The target is a small protein domain annotated as a peptidase, from a bacterium of the family Weeksellaceae. The binder is a nanobody, a single antibody domain of 121 residues. This study follows it through a series of mutants, each compared with the best design so far, called the baseline. Everything here is computed: a structure prediction model supplies the poses, and its own score for the interface, not a laboratory measurement, decides whether a mutant ranks higher or lower. Whether any of these designs binds in reality is unknown.

Target sequence: MSTHLYIATAKKQYGKLAKGMFVEITIRNASRPPTQKEVLEAINEKYGDKTAVNGLSLSNFDIAKQ

Starting nanobody sequence: QVQLQESGGGLVQAGGSLRLSCAASGRISSTGILGWFRQAPGTEREFVAAIYWSDGSAYYADSVKGRFTISIDKAKNTVYLQMNSLKPEDTAVYYCAARLKYSNGRARVYWGQGTQVTVSS

Residues are numbered sequentially along each chain, so the nanobody numbers do not follow an antibody numbering scheme. In the starting pose, the nanobody covers a mixed surface. Target strand residues I7, T9, G20, M21, F22 and E24 form its middle, with D62, A64 and K65 on one side and the helix residues E45, K46 and Y47 on another. The center is largely greasy and the rim is rich in lysine.

The third binder loop (CDR3) does much of the work. Binder R99 packs on target I7 and F22, hydrogen-bonds to T9 and pairs its charge with D62, which binder K101 also reaches. Binder A107 and V109 lie against I7, and V109 also touches F22 and E24. From the first two loops, I33 packs on G20 and F22, while Y52 and Y59 rest on K19. Framework residues F37 and F47 add aromatic contacts, and W111 hydrogen-bonds to E24. Two binder arginines sit near like charges: R45 by target K46, and R106 by target K65.

The first mutant carries Y59M, in CDR2. In the starting design, Y59 packs on target K19 alone. The mutant ranks higher than the starting design and becomes the baseline. M59 leaves K19 and packs on target A18, G20 and M21 instead, while binder F47 gains a backbone-to-backbone hydrogen bond with K46. A likely reason is that methionine, flexible and nonpolar, suits this patch better than tyrosine does.

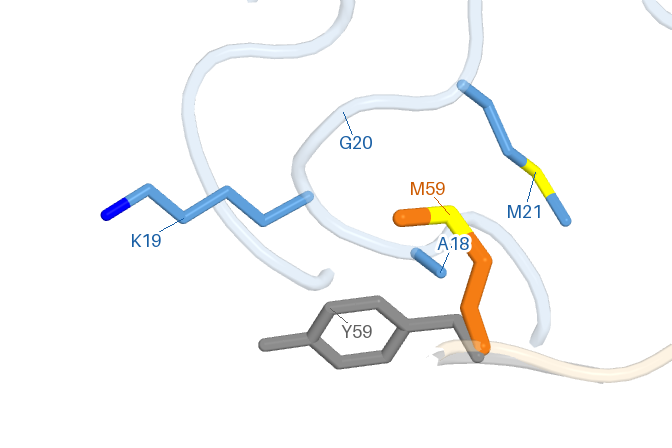
Y59M, with the old binder laid onto the new pose: the old side chain is gray, the new one orange, and target residues A18, K19, G20 and M21 are blue. In every panel, a dashed line is a polar contact in that particular model; only those that persist from model to model count as bonds in the text.

Next comes R99Q, in CDR3. The baseline's R99 packs on target I7 and F22 and hydrogen-bonds to T9. This mutant is predicted to bind far more weakly, and the baseline stands. The model no longer settles on a placement for the nanobody, so there are no new contacts to read. Glutamine is polar but shorter than arginine and uncharged, and it probably cannot cover the same ground.

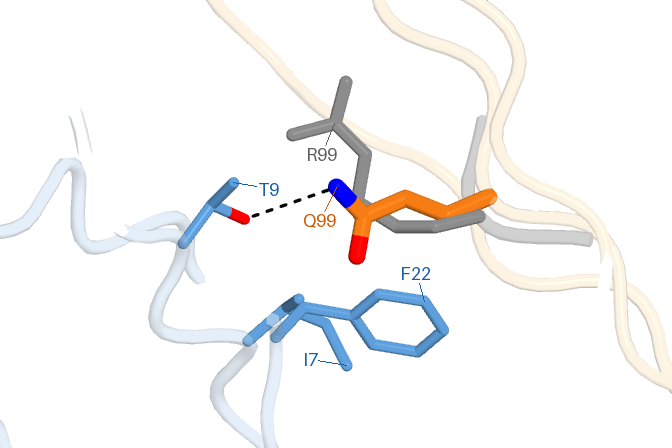
R99Q beside target residues I7, T9 and F22.

Three mutations then arrive together: S30N and G32A in CDR1, and G105D in CDR3. Neither S30 nor G32 has a lasting contact with the target, and G105 only grazes A64. The mutant outperforms the baseline in silico and replaces it. N30 and A32 still make no lasting contact. D105 forms a backbone-to-backbone hydrogen bond with target K65, and the neighboring R106 now hydrogen-bonds to the backbone of K65. The visible gains cluster around D105, but the three mutations are not separated, so the credit stays shared.

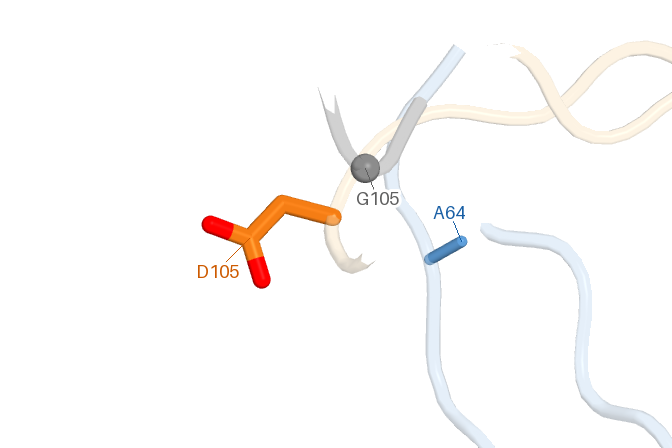
G105D beside target residue A64.

The next mutant combines I33L, D105N and R106K. In the baseline, I33 packs on target G20 and F22, D105 holds its backbone hydrogen bond with K65, and R106 both packs on K65 and hydrogen-bonds to its backbone. The predicted effect is strongly negative, and the mutations are dropped. No dependable pose remains. All three replacements are conservative in size, which suggests a closely fitted interface, though the result cannot say which of them does the harm.

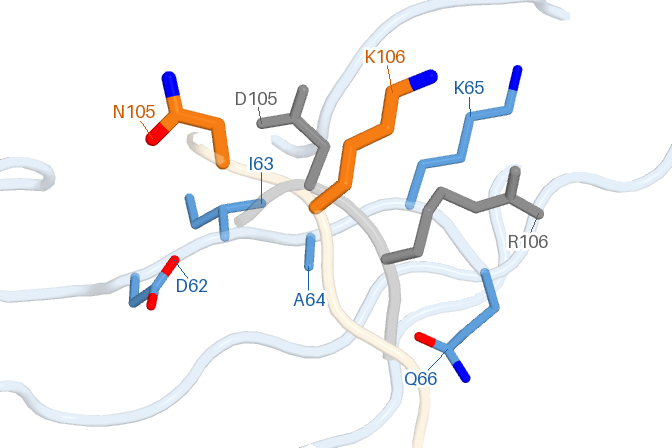
R106K and D105N beside target residues D62, I63, A64, K65 and Q66.

Y52F, R99N and D105E are introduced together. Y52, in CDR2, packs on target K19 and G20 and hydrogen-bonds to the backbone of G20; R99 covers I7 and F22 and bonds to T9; D105 pairs with K65 through its backbone. This mutant ranks far below the baseline, which is kept. Again the model finds no reliable placement. Asparagine is shorter than arginine and has no charge, so R99N is a plausible contributor, but the mutant does not isolate it.

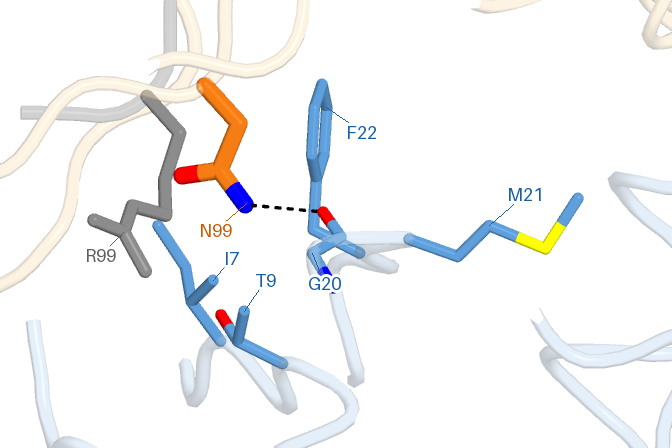
R99N beside target residues I7, T9, G20, M21 and F22.

Another triple mutant brings R106K, A107P and V109F, all in CDR3. R106 contacts target K65 as before, A107 packs on I7 and shares a backbone-to-backbone hydrogen bond with K65, and V109 packs on I7, F22 and E24. Predicted binding is much weaker, so none of the three is carried forward. The pose is lost, and with it any contact to inspect. Proline has a stiffer backbone with less capacity for hydrogen bonding, which may matter at position 107, but the three effects remain tangled.

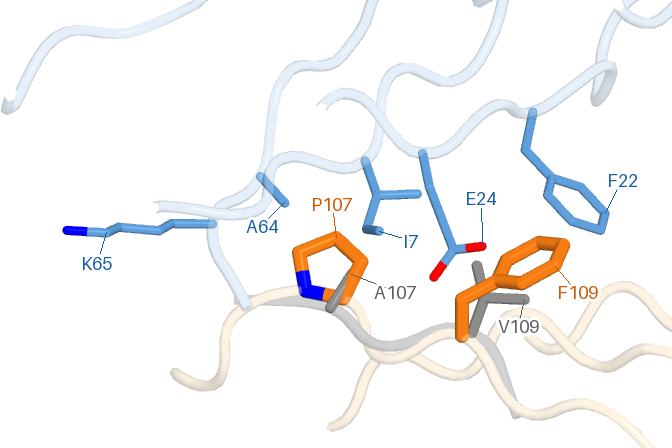
V109F and A107P, with the mutant laid onto the earlier design's pose, beside target residues I7, F22, E24, A64 and K65.

I33T is tested alone. The isoleucine sits in CDR1 and packs on target G20 and F22. The mutant underperforms the baseline by a wide margin in silico, and I33 stays. There is no confident arrangement to describe. Threonine is slightly smaller and carries a hydroxyl group, so the likely problem is a polar group, and less greasy surface, facing the aromatic ring of F22.

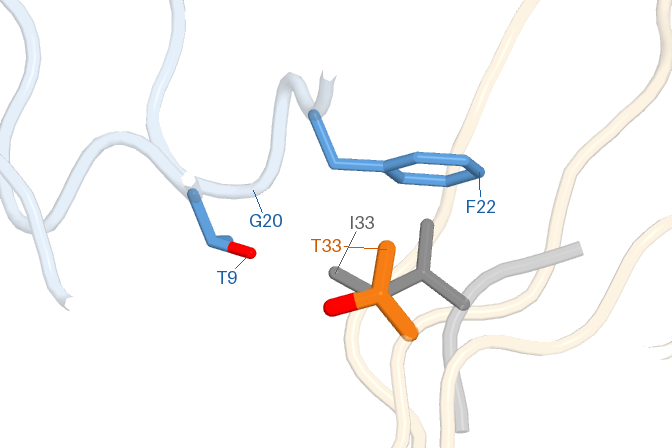
I33T beside target residues T9, G20 and F22.

R106K now appears by itself. R106 packs on target K65 and hydrogen-bonds to its backbone. The mutant is predicted to bind more weakly, though the loss is plain rather than drastic, and the arginine is retained. The pose survives, but K106 makes only slight contact with A64, K65 and Q66. Lysine keeps the positive charge, so charge alone does not explain arginine's advantage; its broader, flatter end group, better able to pack and hydrogen-bond, probably does.

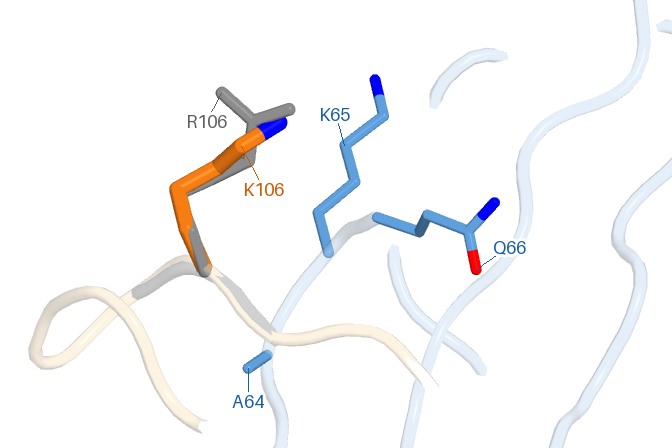
R106K beside target residues A64, K65 and Q66.

The following mutant joins M59T in CDR2 with A107F and V109K in CDR3. M59 packs on target A18, G20 and M21; A107 touches I7 and bonds through its backbone to K65; V109 lies against I7, F22 and E24. The outcome is a large predicted loss, and the baseline is unchanged. No trustworthy pose is left. V109K sets a charged chain against the greasy I7 and F22, a likely liability even with acidic E24 nearby, but the other two mutations may be just as much to blame.

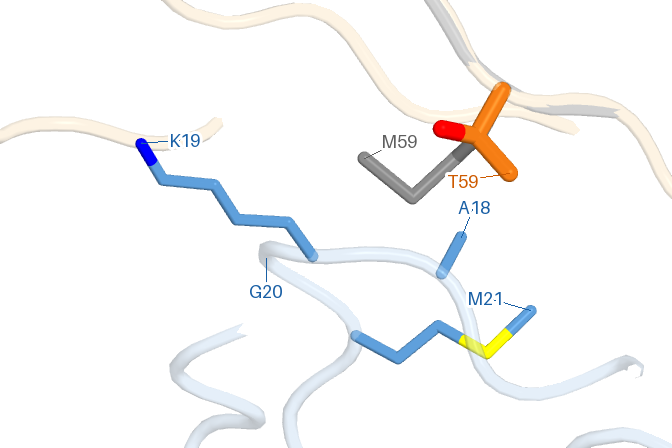
M59T, with the mutant laid onto the earlier design's pose, beside target residues A18, K19, G20 and M21.

Y52N, R99Y and D105Y come as a set. The residues they replace are the tyrosine on target K19 and G20, the arginine on I7, F22 and T9, and the aspartate whose backbone meets K65. The set ranks far lower than the baseline and is set aside. The model offers no stable interface. R99Y supplies an aromatic ring but gives up the positive charge, and Y52N gives up a ring altogether; either could hurt, and neither is isolated.

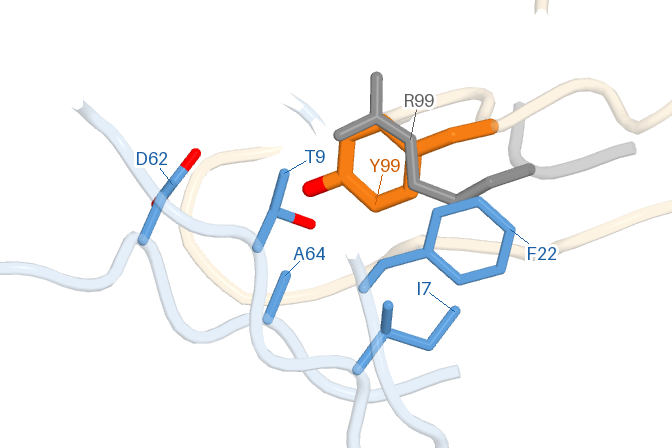
R99Y beside target residues I7, T9, F22, D62 and A64.

A97V makes a small CDR3 residue slightly larger. A97 has only a glancing contact with target F22. The predicted effect is strongly negative, and the alanine remains. This time the pose is readable: V97 packs on F22 more fully than A97 does, yet binder F37 loses its own contact with F22, and F47 loses its backbone hydrogen bond with K46. The added bulk may crowd out these framework contacts, so a gain at one residue costs more elsewhere.

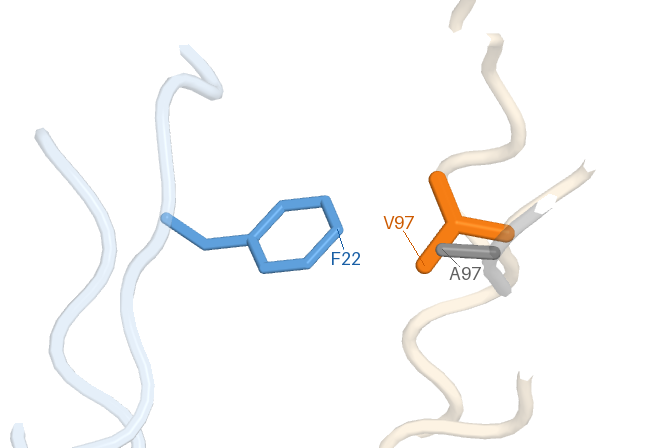
A97V beside target residue F22.

Y52S, M59Y and D105G are tried together. Y52 packs on target K19 and G20 with a hydrogen bond to the backbone of G20, M59 covers A18, G20 and M21, and D105 has its backbone bond with K65. The mutant ranks lower, by a moderate margin, and the baseline holds. Y59 keeps all of M59's packing and adds hydrogen bonds to the backbones of G20 and M21. S52, however, has no lasting contact, and G105 merely brushes A64. Serine is too small to replace a tyrosine ring, which may outweigh what Y59 gains, though the shares cannot be divided.

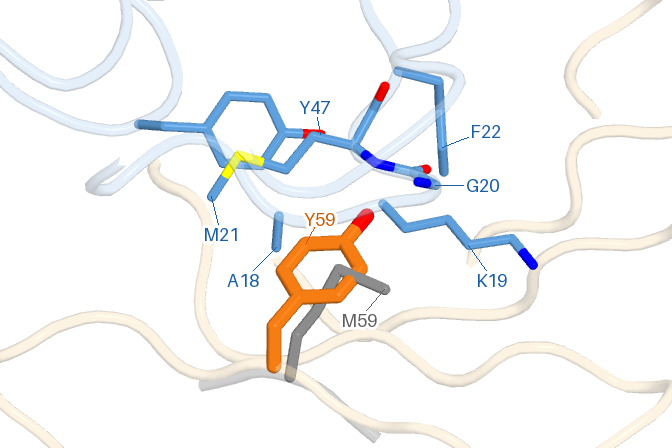
M59Y beside target residues A18, K19, G20, M21, F22 and Y47.

V109T is a single mutation in CDR3. V109 packs on target I7, F22 and E24. In silico the mutant falls far behind, and the valine is kept. The predicted pose dissolves. Threonine and valine are nearly the same size and shape, so the added polarity beside I7 and F22 is the likeliest cause.

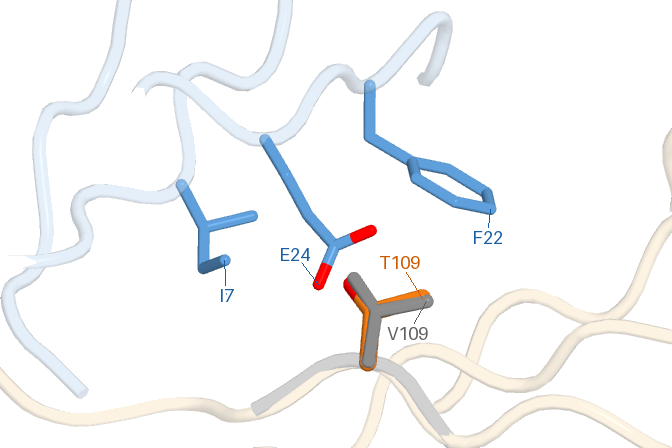
V109T, with the mutant laid onto the earlier design's pose, beside target residues I7, F22 and E24.

A107D changes the neighboring contact point. A107 packs on target I7 and forms a backbone-to-backbone hydrogen bond with K65. The mutant is predicted to bind far more weakly, leaving the baseline in place. No firm pose emerges. Aspartate is larger and negatively charged, a poor match for greasy I7, and the nearness of positive K65 evidently does not compensate.

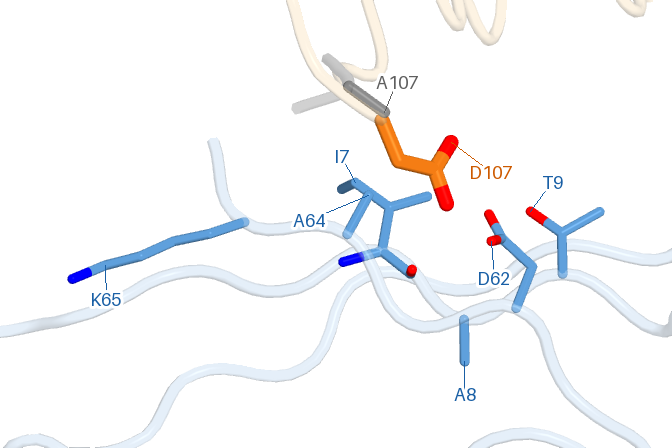
A107D, with the mutant laid onto the earlier design's pose, beside target residues I7, A8, T9, D62, A64 and K65.

Y52F, seen earlier only in company, is now made alone. Y52 packs on target K19 and G20 and hydrogen-bonds to the backbone of G20. The mutant outranks the baseline and takes its place. F52 keeps the packing on both residues and gives up the hydrogen bond. The ring appears to matter more here than the hydroxyl group, perhaps because a polar group is costly to bury.

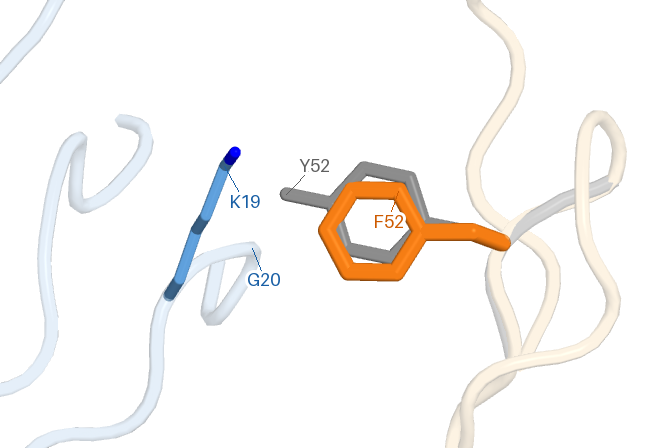
Y52F beside target residues K19 and G20.

F52V starts from that new baseline, whose F52 packs on target K19 and G20. Predicted binding drops sharply, and the phenylalanine stays. V52 scarcely reaches K19 and no longer packs on G20; binder E44 also loses its packing on E45, while R99 picks up a contact with T9. Valine is greasy too, so the probable shortfall is size and the missing aromatic ring.

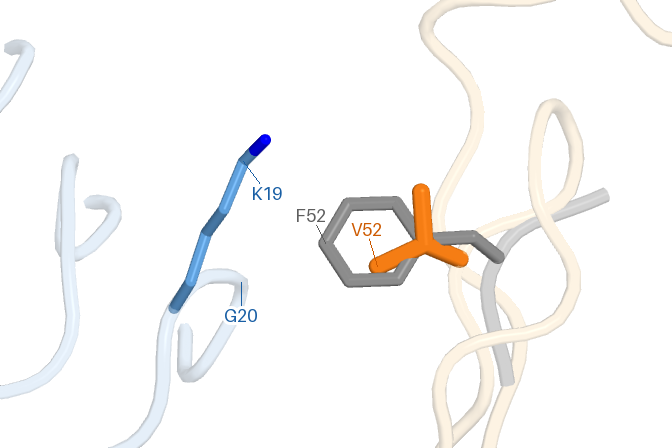
F52V beside target residues K19 and G20.

I33N, F52A and R106G are then combined. I33 packs on target G20 and F22, F52 on K19 and G20, and R106 on K65. The combination ranks far below the baseline, which is retained. The model cannot place it with confidence. Each mutation trims or polarizes a contacting side chain, so a shared loss of packing is a reasonable reading, but no single one can be held responsible.

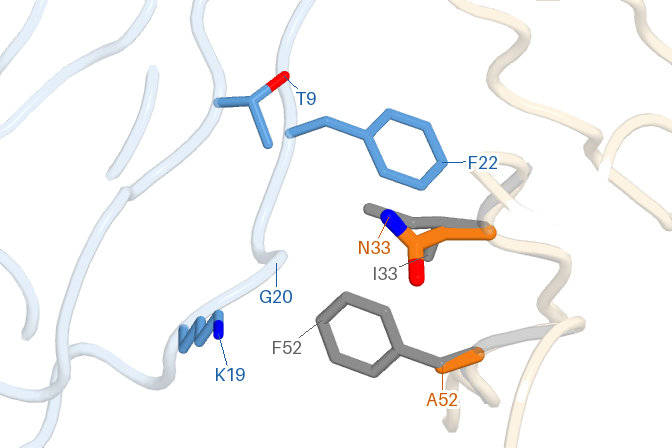
I33N and F52A, with the mutant laid onto the earlier design's pose, beside target residues T9, K19, G20 and F22.

The best design overall is therefore the baseline set by Y52F. It carries Y59M, S30N, G32A, G105D and Y52F, and is predicted to bind far more tightly than the starting nanobody.

Final nanobody sequence: QVQLQESGGGLVQAGGSLRLSCAASGRISNTAILGWFRQAPGTEREFVAAIFWSDGSAMYADSVKGRFTISIDKAKNTVYLQMNSLKPEDTAVYYCAARLKYSNDRARVYWGQGTQVTVSS

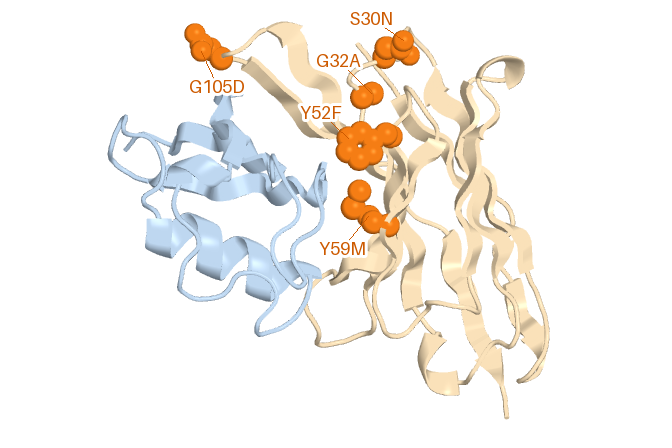
The whole final complex, with the target pale blue, the binder pale orange, and the side chains that differ from the starting design shown as orange spheres.

Taken together, the predictions favor a binder that meets this target's greasy center with closely fitted nonpolar side chains. Binder positions 33 and 109 face target F22, and 109 also faces I7. Isoleucine and valine serve there, and the single changes to threonine suggest that even a modest polar group is poorly tolerated. Position 107, against I7 and K65, favors small, uncharged alanine; aspartate alone is predicted to be very harmful. Position 97 also favors alanine, since one slightly larger residue disturbs the framework contacts around it.

Over target K19 and G20, position 52 favors a flat aromatic ring, with phenylalanine ahead of tyrosine and valine far behind. Position 59, over A18, G20 and M21, favors methionine over the original tyrosine.

Arginine is favored at two places. At 99 it joins packing on I7 and F22 with a hydrogen bond to T9, and glutamine alone cannot stand in for it. At 106, beside K65, lysine alone is predicted to be weaker, so the positive charge is not enough. Binder K101, paired with target D62, and the framework residues F37, F47 and W111 also support the modelled interface, but none of them is varied, so their importance is untested.

Some lessons stay open. Aspartate at 105 belongs to the best design, and its backbone meets K65, but it arrives with N30 and A32, and every later change at 105 comes with other mutations. Its own value, like theirs, is unresolved. What the predictions advise against is clearer: polar or charged groups facing I7 and F22, extra bulk at 97, and the loss of the ring at 52. They also caution that a new contact, or an extra hydrogen bond, does not by itself make a better binder.